User: The target is the FKBP-type PPIase domain of trigger factor from Prochlorococcus marinus.

Target sequence: GDIAVVSFSGTYDDDGSAIEGGSSESMDVDLEDGQMIPGFVEGIIGMSLGSEKTVDCHFPDDYSKEDARGRKASFVINLKELKTRELP

Starting minibinder: MSVEERIEALRREAFRRGFRTTAYMLERVLRDLRSGRISRRELLRVLEREAGAVGALSPKKFPPLERFIEELAQ

Here is the predicted structure of the unmutated complex.
């Protein structure tokens, strides 16, 4: 499966506050991961290398962290690298 | 069971359950530990940071990893 290497930072839409743990200078995201919040992986698909995009995401009502449940978030994502990875 | 064997088992379980980003992260951590890029003393800090970043973007946590992190913290 394809791996996107991204940097990102996230804020809640309602108050502009930073999402705890919602930023990274470099994270390898498996584009076939079915466990990520809705919109995050979908927003990366189709990005150009080296580009930046603000991706709208929504935390589900059953999200593990109570203070994020049901909230809208905006992630500023920079696509740094695309690579192919298959796990054995 | 060594720490490295435990991380490998966690990686395989994460992959099997569809936590593919977690599985990839654990593979990188294992590789870094084996190569000496990170030391055993750094392992807890690295796992807390990496699991935190992935967990912020995942509706569900992967409980076996959370338990392992708690064990390392004791």
């Amino acid at each position: 499966g394809d791996i996107a290497v991204v940097s990102f930072s996230g804020t809640y839409d309602d108050d502009g506050s930073a999402i705890e743990g919602g930023s990274s200078e470099s994270m390898d995201v498996d584009l076939e991961d079915g466990q990520m919040i809705p919109g995050f992986v979908e927003g990366i698909i189709g990005m150009s290398l080296g580009s930046e995009k603000t991706v709208d995401c929504h935390f589900p009502d059953d999200y593990s962290k109570e203070d994020a449940r049901g909230r809208k978030a905006s992630f500023v994502i920079n696509l740094k690298e695309l690579k192919t990875r298959e796990l054995p | 069971m060594s720490v490295e064997e435990r991380i490998e088992a966690l990686r395989r379980e994460a992959f099997r359950r569809g936590f593919r980003t977690t599985a990839y992260m654990l593979e990188r951590v294992l590789r870094d530990l084996r190569s000496g890029r990170i030391s055993r003393r750094e392992l807890l800090r690295v796992l807390e940071r990496e699991a935190g970043a992935v967990g912020a973007l995942s509706p569900k946590k992967f409980p076996p990893l959370e338990r392992f992190i708690e064990e390392l913290a004791q």

Advisor: Nothing here is measured; every structure and every effect on binding is a model's prediction.

User: Binder T21 hydrogen-bonds to target D30 and D33, while binder Y24 contacts target I3, D28, K83 and R85. What happens with T to V at position 21 and Y to N at position 24?

Advisor: Predicted binding weakens, so the starting design remains the template. No reliable pose emerges, but losing both a hydroxyl and an aromatic ring may be responsible.

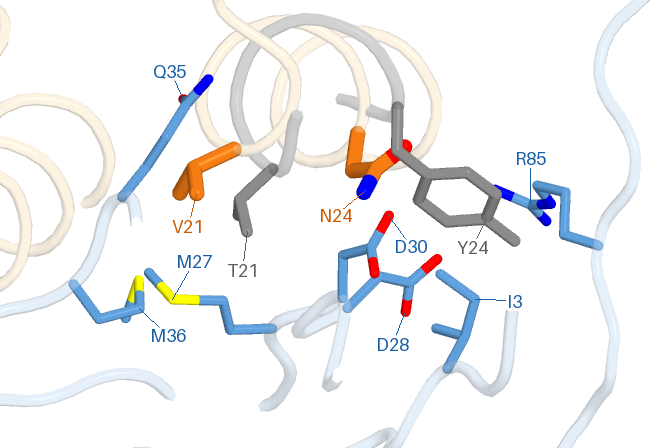
T to V at position 21 and Y to N at position 24 near target I3 and D30, with old side chains gray, new ones orange and target residues blue. The close-ups each come from a single predicted structure, whose polar contacts are dashed; the text goes by what most predictions agree on, which may be fewer bonds.

User: Binder V54 rests on target M27. Tell me plainly whether V to A at position 54, with T to D at position 21, helps or harms.

Advisor: It harms predicted binding, and the pose is uncertain. Aspartate may be repelled by target D30 and D33, while alanine offers less packing surface.

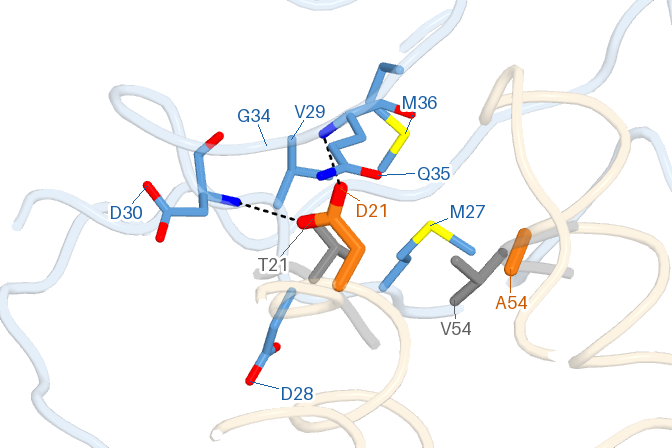
T to D at position 21 and V to A at position 54, near target M27 and D30.

User: Binder E27 pairs with target R85, and binder A53 grazes target G21 and M27. Do T to S at position 21, E to D at position 27 and A to E at position 53 cost anything?

Advisor: No, modelled binding holds, and the template stays. Serine keeps the hydrogen bonds, aspartate keeps the salt bridge and meets target L87, and glutamate only skims the target. Conserved chemistry probably explains the tolerance.

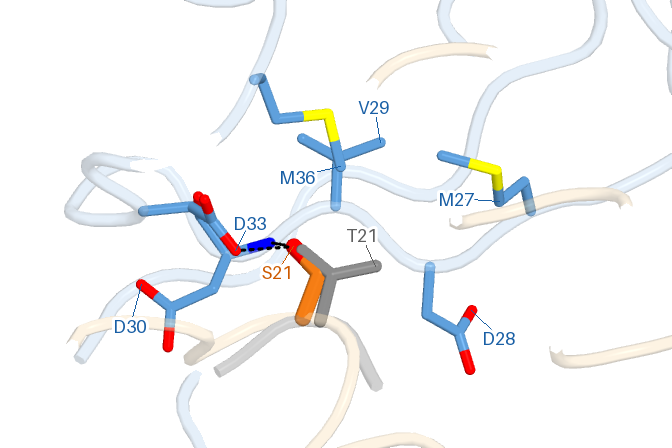
T to S at position 21, near target D30 and D33.

User: Binder R20 forms salt bridges with target D30 and E32, binder A56 contacts target G21 and Y63, and binder S58 hydrogen-bonds to target Q35. What happens with R to K at position 20, A to L at position 56 and S to N at position 58?

Advisor: Predicted binding is roughly unchanged, so nothing carries forward. Leucine reaches target I19 and F59, and asparagine bonds to target D33. However, lysine drops the salt bridges and binder T21 loses its hydrogen bonds, so gains and losses may cancel.

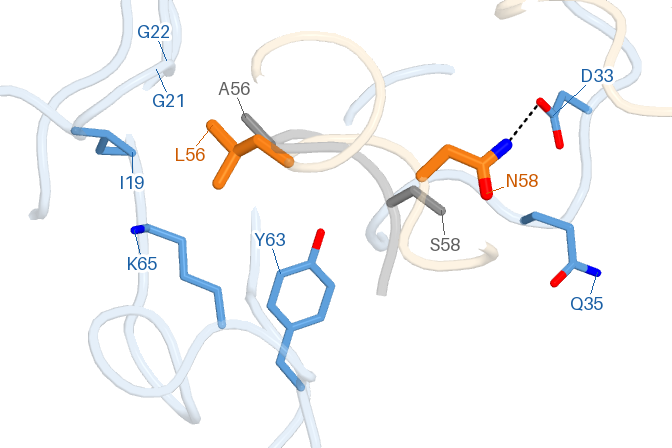
A to L at position 56 and S to N at position 58, near target I19 and Q35.

User: Does T to W at position 21, with Y to K at position 24, help or harm? The old residues touch target D33 and I3, respectively.

Advisor: It harms computed binding, leaving no dependable pose. Tryptophan may be too bulky, and lysine may replace the ring's packing poorly.

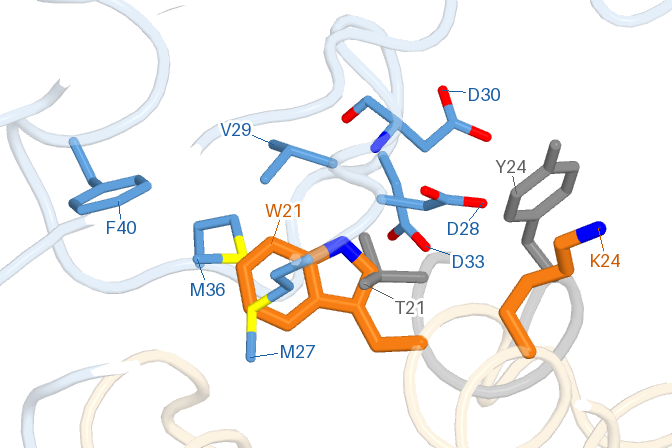
T to W at position 21 and Y to K at position 24, near target D28 and D33.

User: Binder F19 lies against target Q35, and binder P59 against target M36, I37 and P60. Do F to S at position 19, R to Y at position 20 and P to H at position 59 cost any binding?

Advisor: No cost is predicted, and the template stands. Serine and tyrosine make little contact, and binder T21 loses its hydrogen bonds. Histidine may compensate through a backbone bond with target Q35 and packing against target Y63.

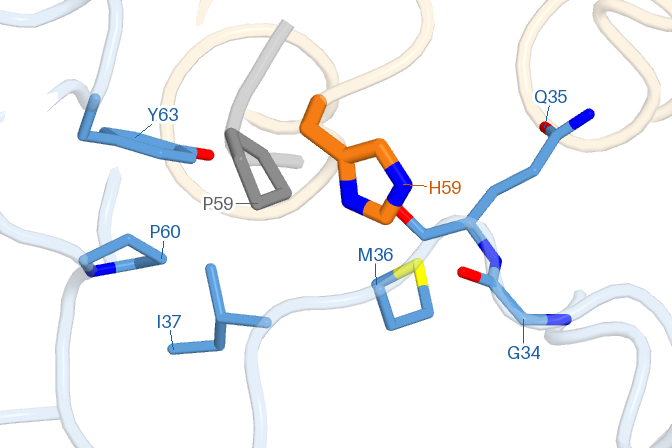
P to H at position 59, near target Q35 and Y63.

User: Binder A23 brushes target L87, between the salt-bridging binder residues R20 and E27. What happens with R to H at position 20, A to W at position 23 and E to H at position 27?

Advisor: Binding is expected to weaken. The pose is unresolved, so lost charge pairing and crowding by tryptophan are only possible explanations.

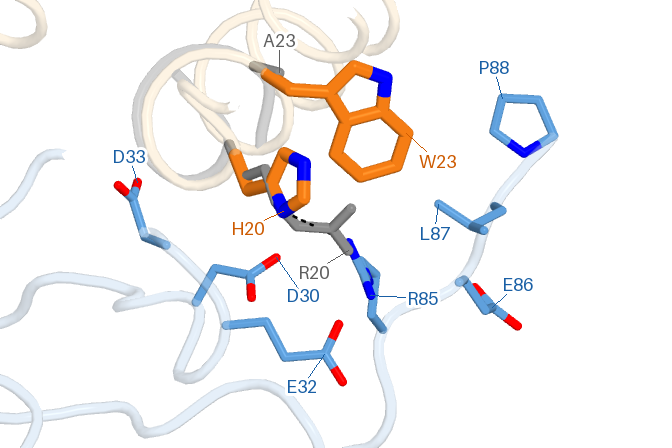
R to H at position 20 and A to W at position 23, near target E32 and L87.

User: Back at the contacts with target D33 and M27, does T to F at position 21, with V to I at position 54, help or harm?

Advisor: It harms predicted binding, with no trustworthy placement. Like tryptophan, phenylalanine may overfill position 21, though isoleucine could contribute.

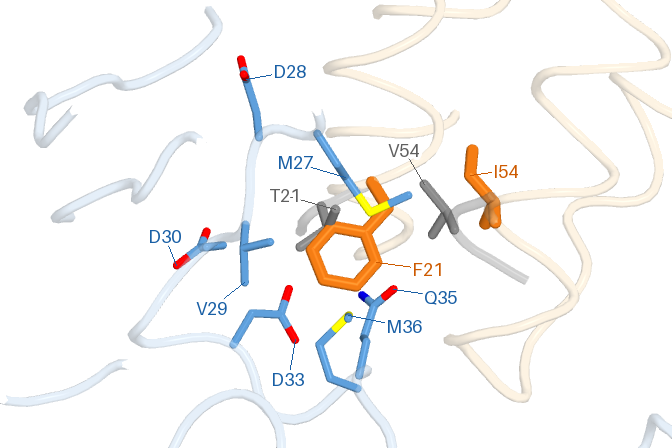
T to F at position 21 and V to I at position 54, near target M27 and D33.

User: Binder T22 only grazes target D33. Does T to K at position 22, with T to V at position 21, cost anything?

Advisor: No, computed binding holds, and the template is unchanged. Lysine finds no steady partner, while valine lies against target M27 and M36, perhaps replacing the hydroxyl's bonds with hydrophobic packing. This suggests the first variant suffers from its asparagine at position 24.

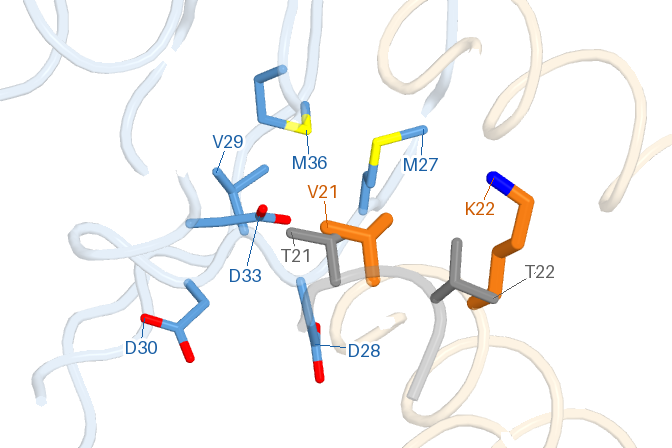
T to V at position 21 and T to K at position 22, near target M27, D33 and M36.

User: Binder L57 nestles among target F8, M27, M36, F40 and F75, while binder G18 and K60 skim target Q35. What happens with G to Y at position 18, L to H at position 57 and K to L at position 60?

Advisor: Predicted binding gets far weaker, and no convincing pose appears. Polar histidine probably suits that hydrophobic pocket badly, although its effect is not isolated.

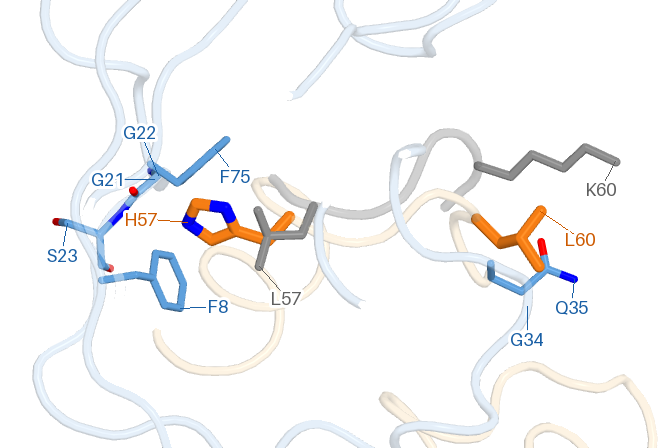
L to H at position 57 and K to L at position 60, overlaid on the template's pose near target F8, Q35 and F75.

User: Binder Y24 lies against target I3, D28 and R85, and binder A56 against target G21. Does Y to R at position 24, with A to L at position 56, help or harm?

Advisor: It helps predicted binding greatly, and this variant becomes the template. Arginine forms a salt bridge with target D30 and bonds to the backbone of target R85. Leucine contacts target I19, G22 and F59. Charge pairing and added hydrophobic contact may both contribute.

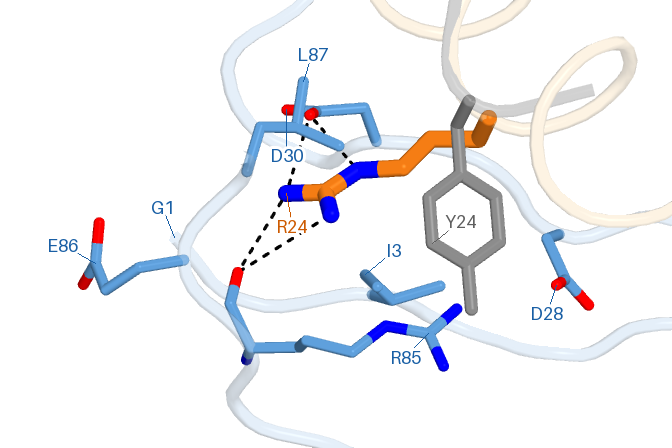
Y to R at position 24, near target D30 and R85.

User: Binder L44 has no steady target contact. Does L to A at position 44, with R to Y at position 24 beside target D30, cost anything?

Advisor: Yes, modelled binding falls sharply. Tyrosine resumes its original contacts in place of the salt bridge, and binder V54 leaves target M27. Losing arginine may matter, but alanine could also loosen the binder's own fold.

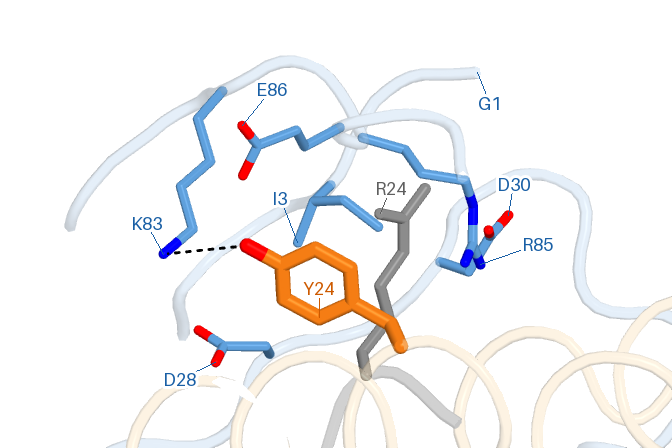
R to Y at position 24, near target D30 and K83.

User: What happens with R to Q at position 20 and T to S at position 21, both facing target D30 and D33, plus L to P at position 57 in the hydrophobic pocket?

Advisor: Predicted binding drops steeply, without a reliable pose. Serine is tolerated earlier, so proline is a likelier cause: it offers less reach, lacks a backbone NH and can distort a helix. Removing arginine's charge may add to the loss.

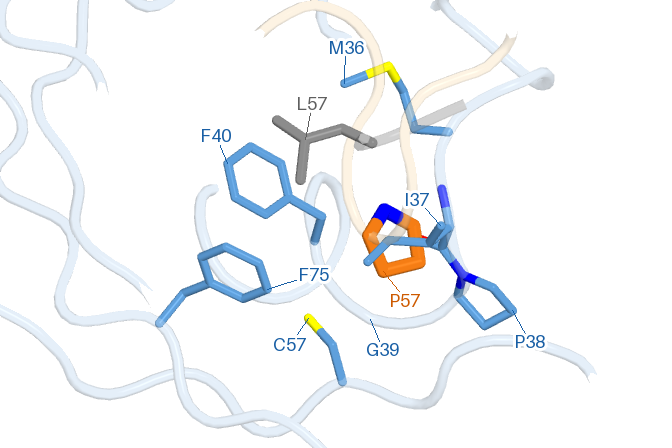
L to P at position 57, overlaid on the template's pose near target I37, F40 and F75.

User: Binder P59 now touches target M36, I37 and Y63, binder P63 has no steady contact, and binder R24 pairs with target D30. Do R to Y at position 24, P to L at position 59 and P to E at position 63 cost anything?

Advisor: No, a large gain is predicted, making this the template. Tyrosine contacts target I3, D28, K83 and R85. Leucine lies against target Q35, I37 and P60 and makes a backbone bond with that Q35. Binder R17 and G18 gain hydrogen bonds to target Q35 and G34, respectively. Removing the prolines may let the backbone settle better, and arginine at position 24 is evidently dispensable here.

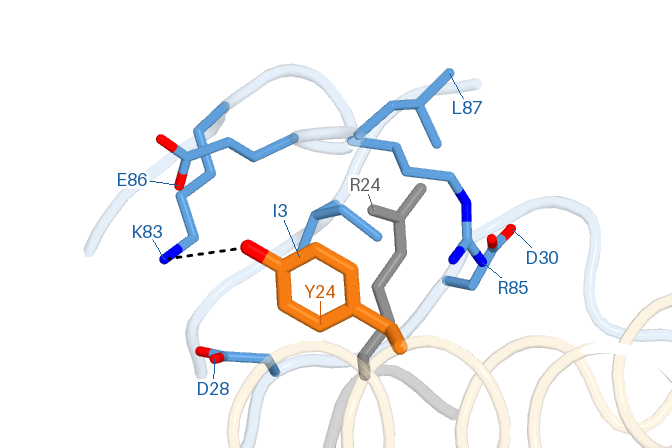
R to Y at position 24, near target I3, K83 and R85.

User: Binder E27 contacts target R85 and L87, and binder A53 brushes target M27. Does E to L at position 27, with A to Q at position 53, help or harm?

Advisor: Neither, really, in the prediction, so the template stays. Leucine loses steady contact and glutamine remains peripheral, suggesting that the salt bridge to target R85 contributes little.

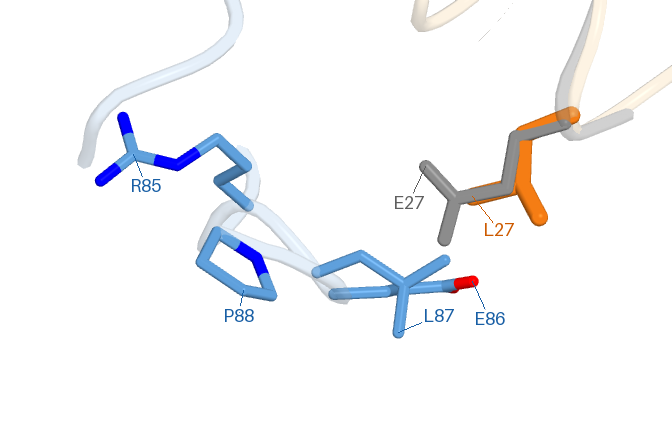
E to L at position 27, near target R85 and L87.

User: Binder A23 now grazes that same target R85. What happens with A to T at position 23 and E to R at position 27?

Advisor: Computed binding weakens. Threonine has no steady partner, while arginine pairs with target E86 and bonds to the backbone of target R85. Binder F15, G18 and R20 each lose a contact, which may outweigh the gains.

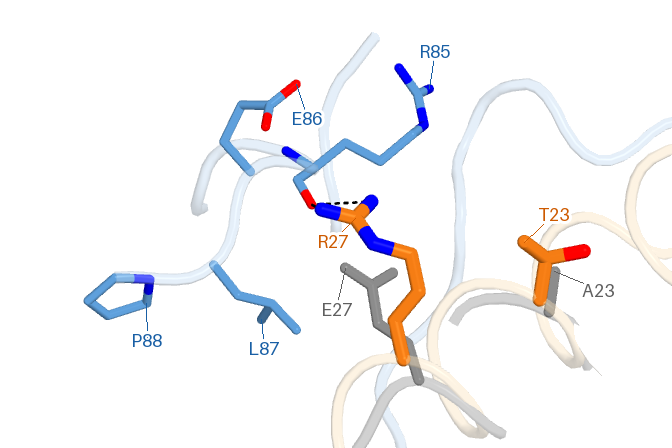
A to T at position 23 and E to R at position 27, near target R85 and E86.

User: Binder R28 forms a salt bridge with target D28, and binder T21 and Y24 still bond to target D33 and K83. Do T to V at position 21, Y to H at position 24 and R to N at position 28 cost anything?

Advisor: Yes, predicted binding declines. Valine meets target M27, V29 and M36, histidine bonds to target D30 and R85, and asparagine bonds to target D28. These may not repay the lost salt bridge and the lost backbone bonds of binder R17 and G18.

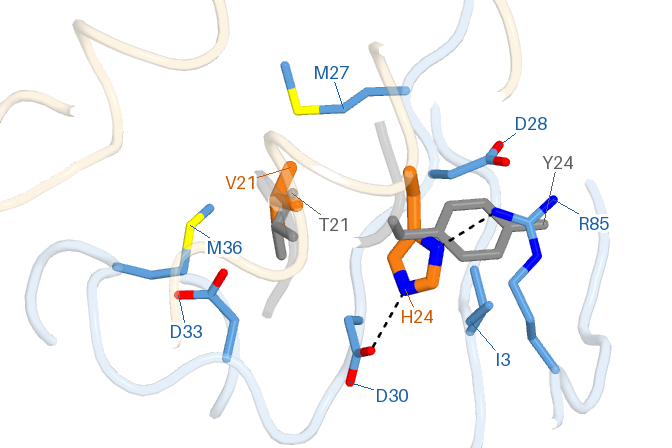
T to V at position 21 and Y to H at position 24, near target M27, D30 and R85.

User: Binder R20 still pairs with target D30 and E32, and binder K60 skims target Q35. Does R to Y at position 20, with K to A at position 60, help or harm?

Advisor: It harms predicted binding severely. Tyrosine touches target D30 and D33 without salt bridges, alanine stays peripheral, and binder R17 and G18 lose their bonds. Lost charge pairing is a plausible cause, but an earlier variant tolerates this tyrosine, so context or the alanine may matter.

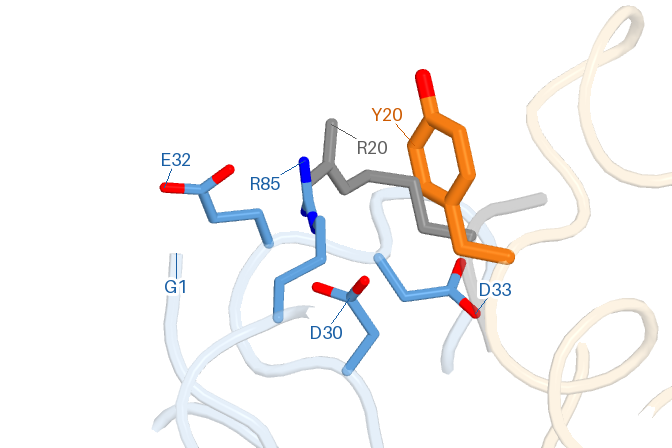
R to Y at position 20, near target D30, E32 and D33.

User: Which design is best overall, and what does this target want?

Advisor: The best predicted binder carries A to L at position 56, P to L at position 59 and P to E at position 63: MSVEERIEALRREAFRRGFRTTAYMLERVLRDLRSGRISRRELLRVLEREAGAVGLLSLKKFEPLERFIEELAQ

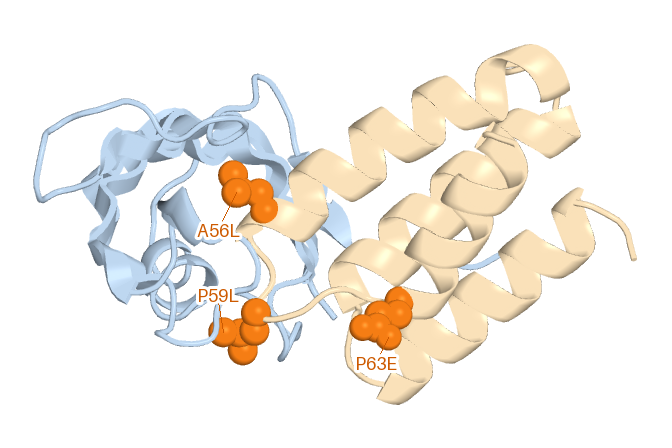
The final complex, with the target pale blue, the binder pale orange and side chains differing from the start as orange spheres.

The predictions favor binder L57 in the pocket formed by target F8, M27, M36, F40 and F75, flanked by binder L56 and L59. They also favor replacing the prolines at positions 59 and 63, though those changes only improve the design as part of a group.

Along the target's acidic stretch from D28 to D33, they favor arginines at binder positions 20 and 28 and a small, uncharged residue at position 21: threonine, serine or sometimes valine. Position 24 suits tyrosine or arginine, depending on context, while position 53 is permissive.

The changes to avoid appear to be histidine or proline at position 57, aromatic or acidic residues at position 21, and possibly arginine at position 27. Every variant combines changes, so each of these preferences remains an inference.